# Mutating a minibinder against a plant NADH:flavin oxidoreductase domain

An arginine on a target loop marked one end of this site, its positive charge set beside a largely hydrophobic stretch of strand and helix. The target was an NADH:flavin oxidoreductase/NADH oxidase N-terminal domain-containing protein from Mesangiospermae.

Target: MSNAASATPLLAPYKMGKFDLSHRVVLAPLTRQRSFGNVPQPHAILYYQQRATKGGLLIAEATGVSDTAQGYKDTPGIWTKKQVEAWKPIVDGVHVKGGIFFCQIWHVGRVSNHNFQPNGQAPISSTDKPIKPATRADGIGLAKISTPRRLQTDEIQLVIEDFRVAARNAIEAGKFQYSDILRSKC

Starting 65-residue binder: SKKVTTYDLDFSDDGSDSVRIIVITDDDGRIVNIVVEPDDDNDDVIAISVIDDGGHFSLILLIRF

Predicted structure:
Amino acid sequence: MSNAASATPLLAPYKMGKFDLSHRVVLAPLTRQRSFGNVPQPHAILYYQQRATKGGLLIAEATGVSDTAQGYKDTPGIWTKKQVEAWKPIVDGVHVKGGIFFCQIWHVGRVSNHNFQPNGQAPISSTDKPIKPATRADGIGLAKISTPRRLQTDEIQLVIEDFRVAARNAIEAGKFQYSDILRSKC
Amino acid sequence: SKKVTTYDLDFSDDGSDSVRIIVITDDDGRIVNIVVEPDDDNDDVIAISVIDDGGHFSLILLIRF
């Protein structure tokens, strides 16, 4: 045996906490940059469904908690009703295959720049120190770097509230069963 | 001295799904740490606190759809 990984079959069932996983293959979260206007698009239904397996674990691409949480072109959010409704068929597509699906909610912070912020404002962050230049997530050139504005103490609770709302929205999106709607149509 | 602020984020109306986020700030109001305490019996929420190379704290929550 050349390594220990060959002694543990990836397709064997196992339990992870209360989840009964059919295998250990997990879709790693990737920033796909295909959510025009920060709204998940119908093509994401097939993308995630093609990768779903019964008892398999999928983690969605990074999803913004608010308009200030955006730092890449066409990344999805989950802070509006329109966004939640767009997630519902995507999540249902995974669930009908028995997949286990997690929303990855986050705030991009100082990785953002003025181009992605509401009203062209500075990114907000726990620090006012800018990051080093890096390749843009869309693969086109180096990222524009903005000096972030440090959150005031009273603003921290507002960002935390954005996480709470986004998390509740993710749970709402997962309670939807699109197949029940299709069956109820005459 | 440091200031400790606790946020209990509930994700359901009955409070059954929650996470505790503890934010520690210095006298200038700068965040010096973020600690996340998971619900012991809740696998539907996974929280990750990350410190980047500039000392910037960020938070990722994985929420079960």

All structures, and every verdict on binding, were computed rather than measured. Each step mutated the best binder so far, called the template, and only improvements were carried forward.

## Step 1: G29->L, D43->L

Binder G29 hydrogen-bonded through its backbone to target R150, while D43, in another loop, lay against target K18 and F19. With these mutations, the binder was predicted to bind far less readily. Both leucines only grazed the target, so the hydrogen bond was apparently lost for little return.

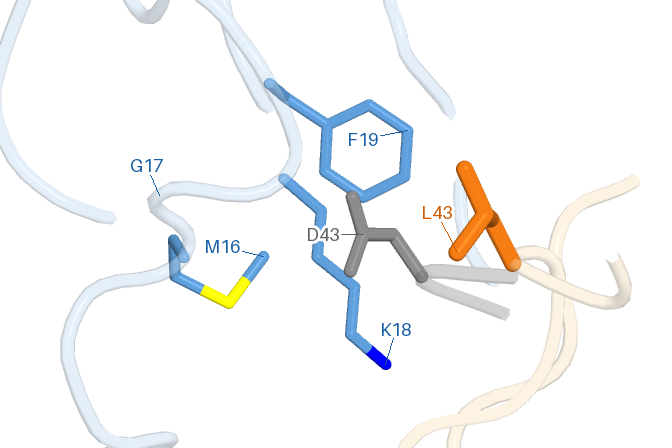
D43->L near target K18 and F19, with the old side chain gray, the new one orange and target residues blue. Each close-up shows one of several predicted models, with close polar atoms joined by dashes; the text follows the consensus of the predictions, so the two can differ.

## Step 2: Y7->L, L59->V

Binder strand residue Y7 touched target Q157 and I160, and L59 touched target F163. It seemed from the model that this variant bound far less strongly than the template. V59 still reached F163, but L7 lost Q157, and binder F11 left target I171. Thinner coverage of the target helix may explain the drop.

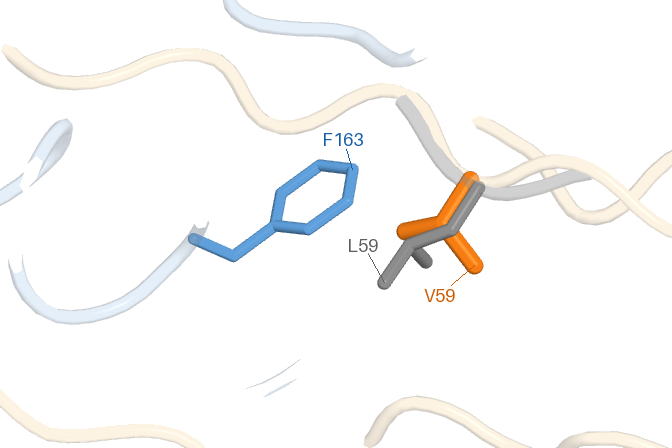
L59->V beside target F163.

## Step 3: D40->E, D43->I, G54->D, I63->L

In the binder's loops, D40 had no stable partner, D43 touched target K18 and F19, and G54 grazed target R110. Strand residue I63 met target I105, A167, A170 and I171. The variant showed improved predicted binding and became the template.

D54 took over binder D53's salt bridge to R110, perhaps placing the charge better. L63 kept the backbone bond to target C103 but lost I171, while E40 and I43 made little or no contact. No mutation could be credited alone.

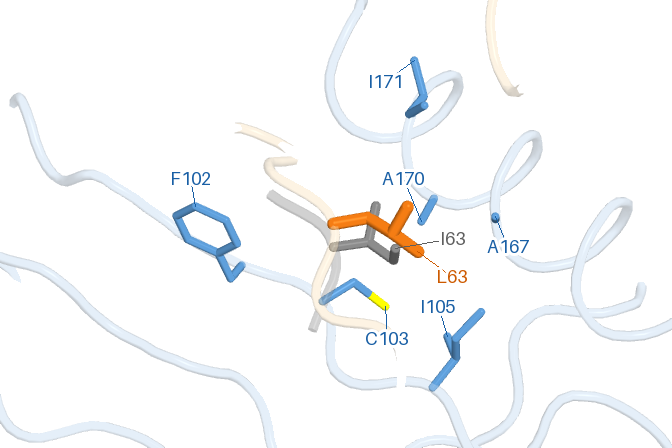
I63->L among target C103, I105, A167, A170 and I171.

## Step 4: F11->Y, I60->V, L62->Y, R64->V

Binder loop residue F11 covered target R164, A167, R168 and I171. Along the binder's last strand, I60 made only glancing contact, L62 met target L10, I59 and Q104, and R64 met target I100 and F102. Taken as modelled, the variant may well have bound far less tightly than the template.

Y62 hydrogen-bonded to Q104, but the binder shifted, Y11 left both arginines, and binder D13 lost its salt bridge to R168. The larger tyrosines may not have fitted the earlier arrangement.

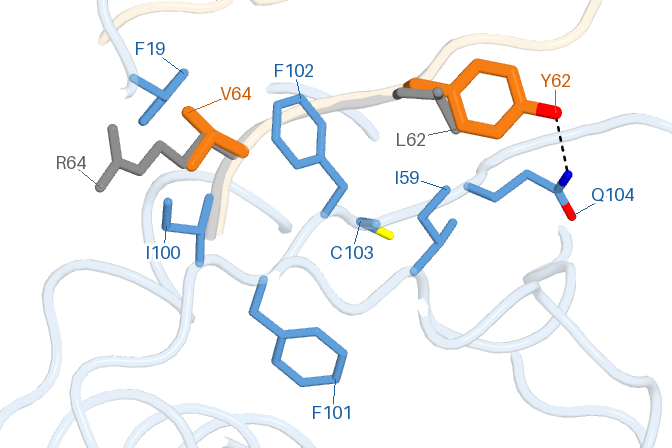
L62->Y and R64->V near target F19, I59, F102 and Q104.

## Step 5: H56->E, F57->A, F65->Q

Binder H56 touched target R110 and T127, and F57's backbone bonded to target S126. Terminal F65 nestled among target W87, V91, F101 and A170. Against the template, computed binding was judged far worse. No reliable placement emerged, though polar glutamine plausibly suited that hydrophobic pocket poorly.

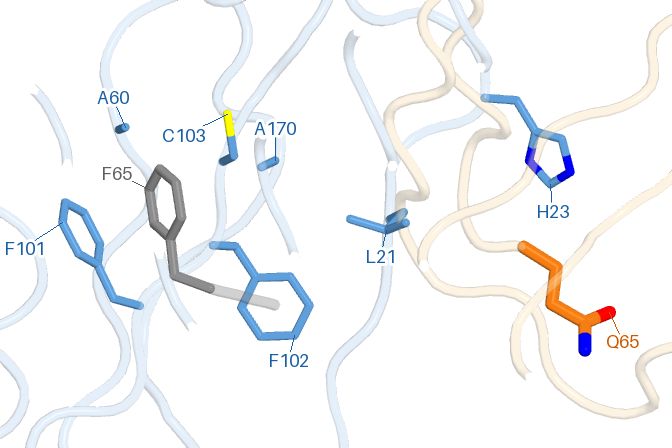
F65->Q laid onto the earlier pose, near target F101, F102, C103 and A170.

## Step 6: D28->W, I31->D, H56->S

Binder D28's backbone bonded to target R150, its loop neighbour I31 touched target S126 and I156, and H56 lay against target R110 and T127. When binding was assessed, the variant was predicted to hold far less strongly than the template. S56 hydrogen-bonded to R110, but W28 and D31 found no lasting partners. Putting a charge beside hydrophobic I156 probably contributed.

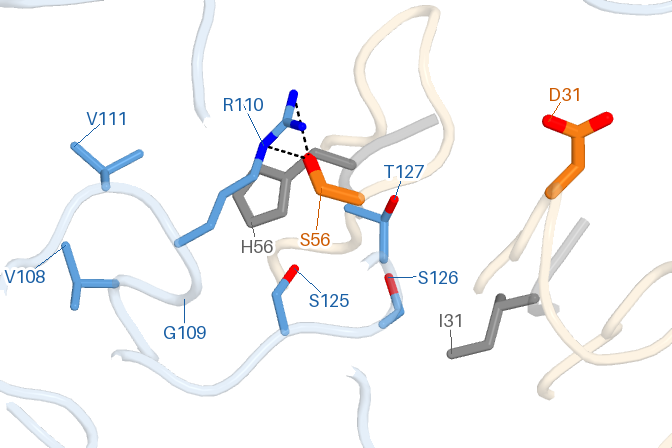
H56->S and I31->D near target R110, S126 and T127.

## Step 7: D44->N, I48->S, H56->E

Binder D44 grazed target F102, I48 touched target L10, and H56, early in the last strand, met target R110 and T127. So mutated, the binder was predicted to bind more readily and became the template.

E56 formed a salt bridge with R110 and hydrogen bonds to its backbone and to target S125. N44 changed little and S48 lost contact, so pairing glutamate with arginine was the likeliest explanation, although it was not isolated.

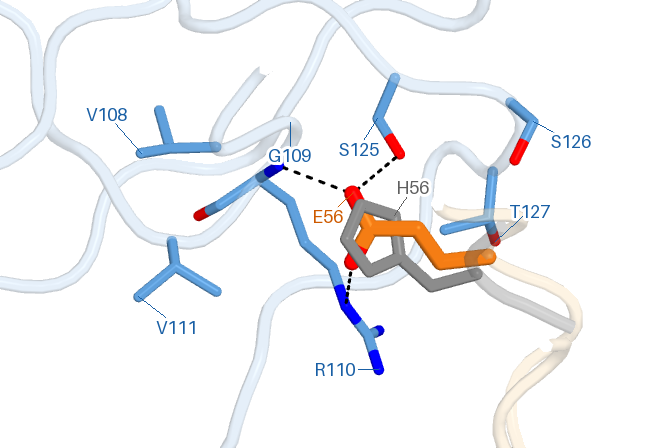
H56->E beside target R110, S125 and T127.

## Step 8: G55->H, L63->Y

Binder G55's backbone bonded to target S126, and L63 sat between target I105, A167 and A170. It seemed that the modelled variant bound far less strongly than the template. H55 lost the bond, and Y63 traded I105 and A170 for target I171. Both positions probably lacked room for a ring.

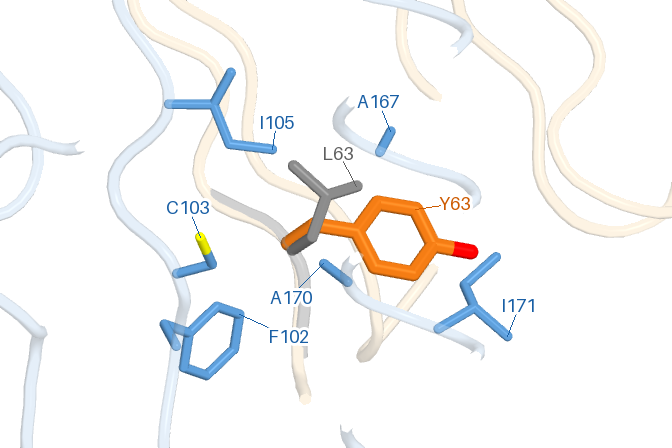
L63->Y among target I105, A167, A170 and I171.

## Step 9: L9->Y, F11->D, L59->I, R64->F

Binder L9, F11 and L59 lined the target helix from I160 to I171, and R64 touched target F102. The variant showed greatly reduced predicted binding. Y9 and I59 kept their partners, F64 added target F19, and D11 formed salt bridges with target R164 and R168. These apparently could not repay the loss of F11's hydrophobic packing and binder D10's backbone bond to R168.

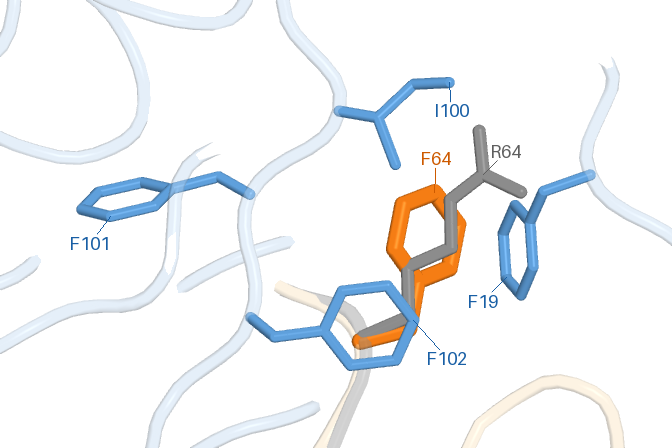
R64->F near target F19 and F102.

## Step 10: L59->V, F65->Y

Binder L59 touched target F163, and F65 filled the pocket by target W87 and V91. On the prediction alone, this variant may well have bound about as tightly as the template, which stayed unchanged. V59 retained F163, while Y65 kept most pocket contacts and added a backbone bond to target H95. Preserving the aromatic ring probably made the swap tolerable.

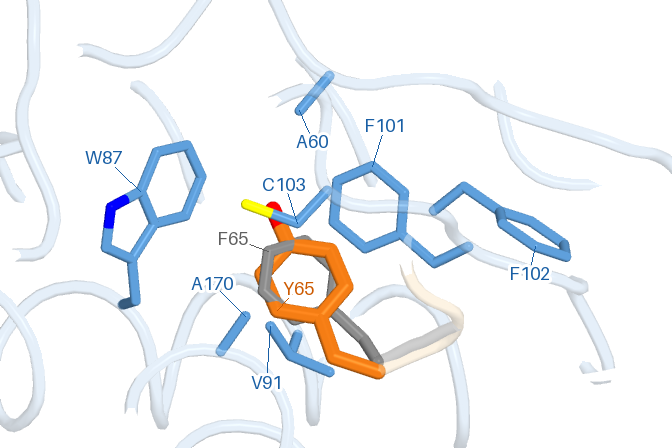
F65->Y among target W87, V91, F101 and A170.

## Step 11: F11->E, G29->T, D54->I, E56->T

Binder F11 covered the helix around target A167, G29 bonded to target R150, and D54 and E56 paired with target R110. Compared with the template, predicted binding was judged far worse. The binder could not be placed with confidence, but removing both acids from R110 was a plausible cause.

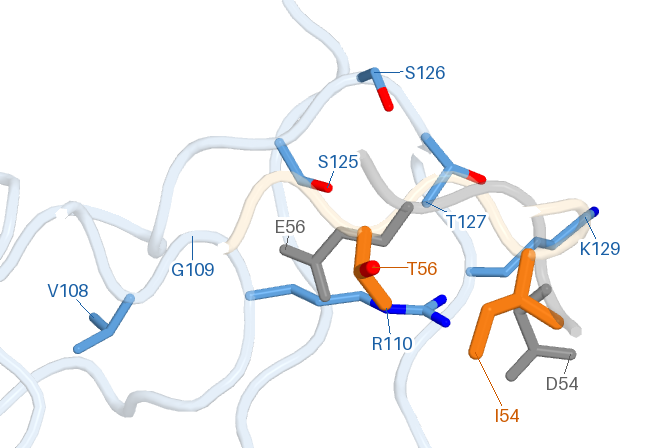
E56->T and D54->I near target R110, T127 and K129.

## Step 12: I21->Y, N44->F

Binder strand residue I21 touched target I160, and loop residue N44 skimmed target F102. On assessment, the variant was expected to bind far less strongly than the template. Y21 kept I160, and F44 settled against target M16, F19 and F102. However, binder F11 and V23 lost target I171 and I156 respectively, suggesting that the added bulk disturbed packing elsewhere.

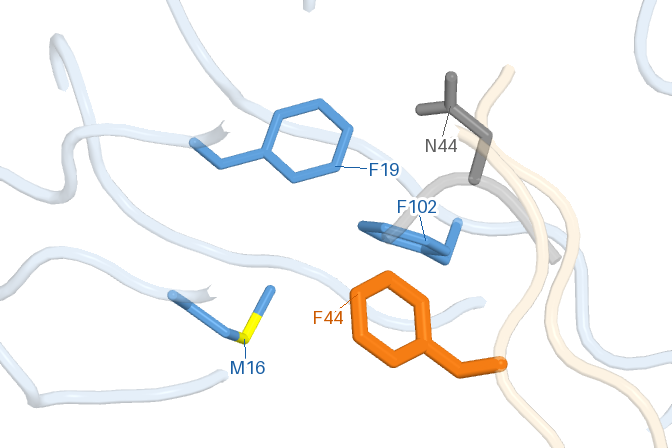
N44->F near target M16, F19 and F102, with the old binder laid onto the new pose.

## Step 13: F11->I, D54->E, F57->E, L62->D

Binder F11 lay on the target helix, D54 paired with target R110, F57 met target S126, and L62 touched target I59, F102 and Q104. The mutated binder was predicted to bind far less readily. Its position was too uncertain to assign contacts, but burying aspartate among L62's mostly hydrophobic partners was probably costly.

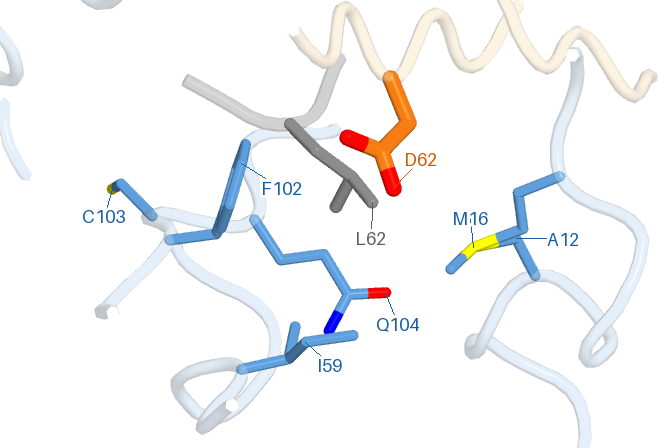
L62->D laid onto the earlier pose, near target I59, F102 and Q104.

## Step 14: F11->V, F57->A

Binder F11 spanned target R164, A167, R168 and I171, while F57 both touched and hydrogen-bonded to target S126. It seemed from the prediction that this variant bound more strongly than the template, which it replaced.

V11 touched only A167, and A57 kept the backbone bond. Meanwhile binder L9 reached target F163, and binder S12's backbone bonded to R168. Smaller side chains may have let their neighbours settle better.

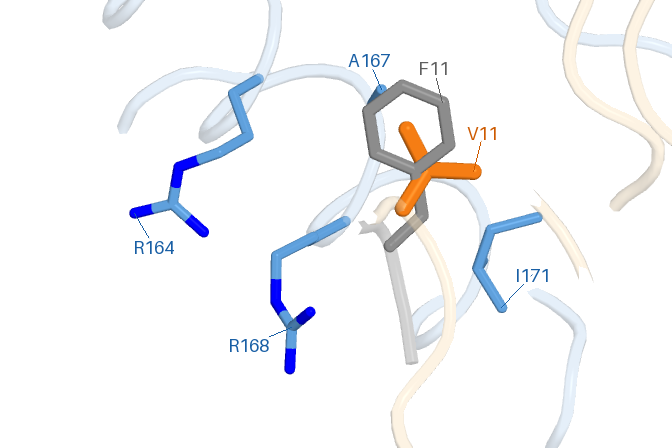
F11->V beside target R164, A167, R168 and I171.

## Step 15: L63->I, F65->H

Binder L63 and F65 paired backbones with target C103 and F101 and tucked their side chains against target A170. The variant showed sharply reduced computed binding. The binder moved, and neither new residue held a contact. Since the starting design accommodated I63, the more polar histidine was the likelier cause.

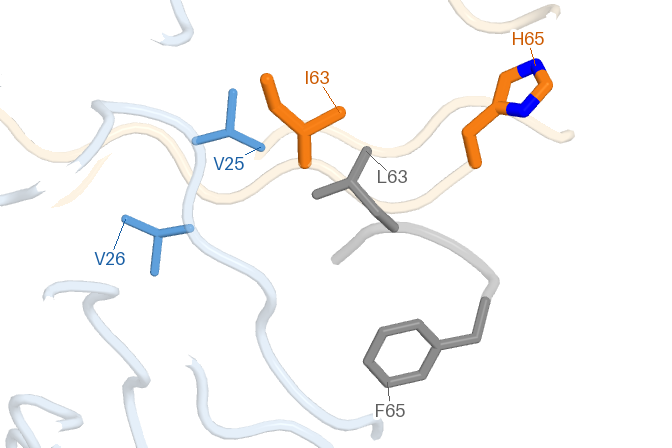
F65->H and L63->I with target V25 and V26, the old binder laid onto the new pose.

## Step 16: D28->M, R30->H, D54->A, L59->F

Binder D28 bonded to target R150, R30 and D54 formed salt bridges with target D128 and R110 respectively, and L59 touched target F163. As modelled, the variant may well have bound less tightly than the template. F59 added target I160, but that hydrogen bond and those salt bridges disappeared, probably outweighing the extra packing.

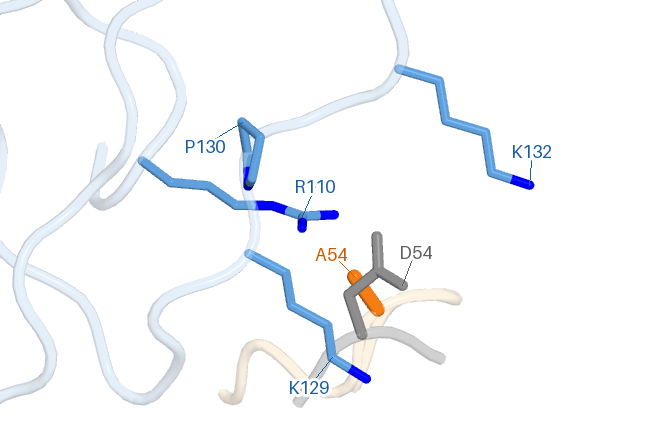
D54->A near target R110 and K129.

## Step 17: V11->I, D54->G, E56->H, L63->I

Binder V11 and L63 both touched target A167, while D54 and E56 engaged target R110. Set against the template, modelled binding was judged far worse. I11 added target I171 and I63 kept leucine's contacts, so suspicion fell on the lost salt bridges to R110.

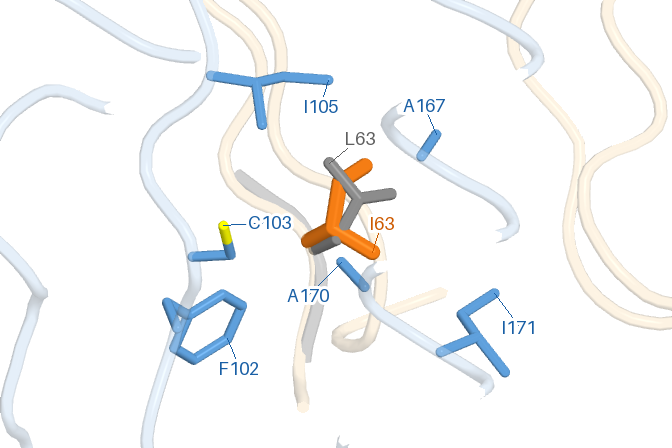
L63->I among target C103, I105, A167 and I171.

## Step 18: D54->G, E56->H

Besides pairing with target R110, binder D54 and E56 hydrogen-bonded to target T127 and S125 respectively. Assessed for binding, the variant was predicted to hold far less strongly than the template. G54 merely brushed the loop, and H56 rested on R110 without a salt bridge. Reverting this pair was enough for a large loss, probably through those missing polar bonds, though each acid's share remained unknown.

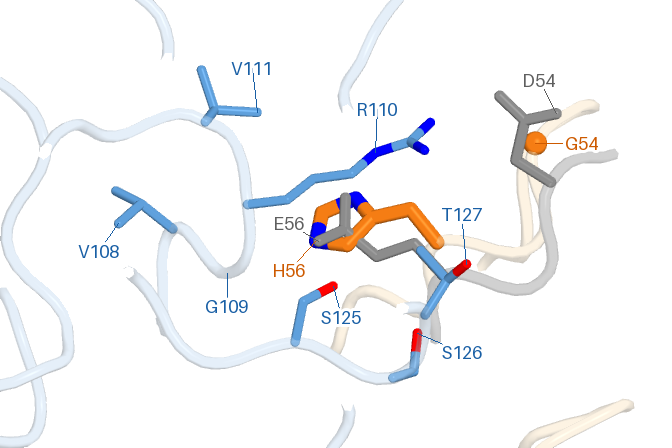
E56->H and D54->G near target R110, S125 and T127.

## The final design and what the predictions favored

The best design came from step 14 and was predicted to bind far better than the start. It carried D40->E, D43->I, G54->D and I63->L from step 3, D44->N, I48->S and H56->E from step 7, and finally F11->V and F57->A.

Final binder: SKKVTTYDLDVSDDGSDSVRIIVITDDDGRIVNIVVEPDEDNINVIASSVIDDDGEASLILLLRF

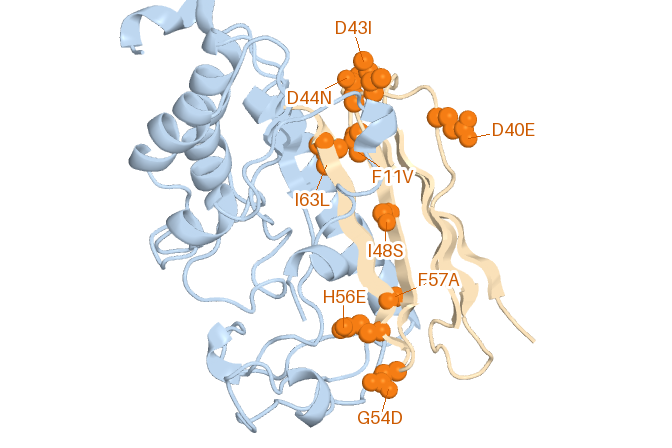
The final complex, with the target pale blue, the binder pale orange and side chains that differ from the start as orange spheres.

The predictions favored a binder whose L61, L63 and F65 paired backbones with target I105, C103 and F101 while supplying hydrophobic side chains. Leucine suited binder positions 62 and 63, and phenylalanine or tyrosine suited 65. At the strand's other end, they favored acids at binder 54 and 56 facing target R110. Against the target helix, binder Y7, L9, I21, I31 and L59 provided packing, and valine sufficed at 11, as alanine did at 57 beside the target loop.

The predictions disfavored variants that removed the acid pair, put charges at binder 11, 31 or 62, placed glutamine or histidine at 65, or added rings at 21, 44, 55 or 63. Those mutations all came in combinations, so each individual warning remained an inference.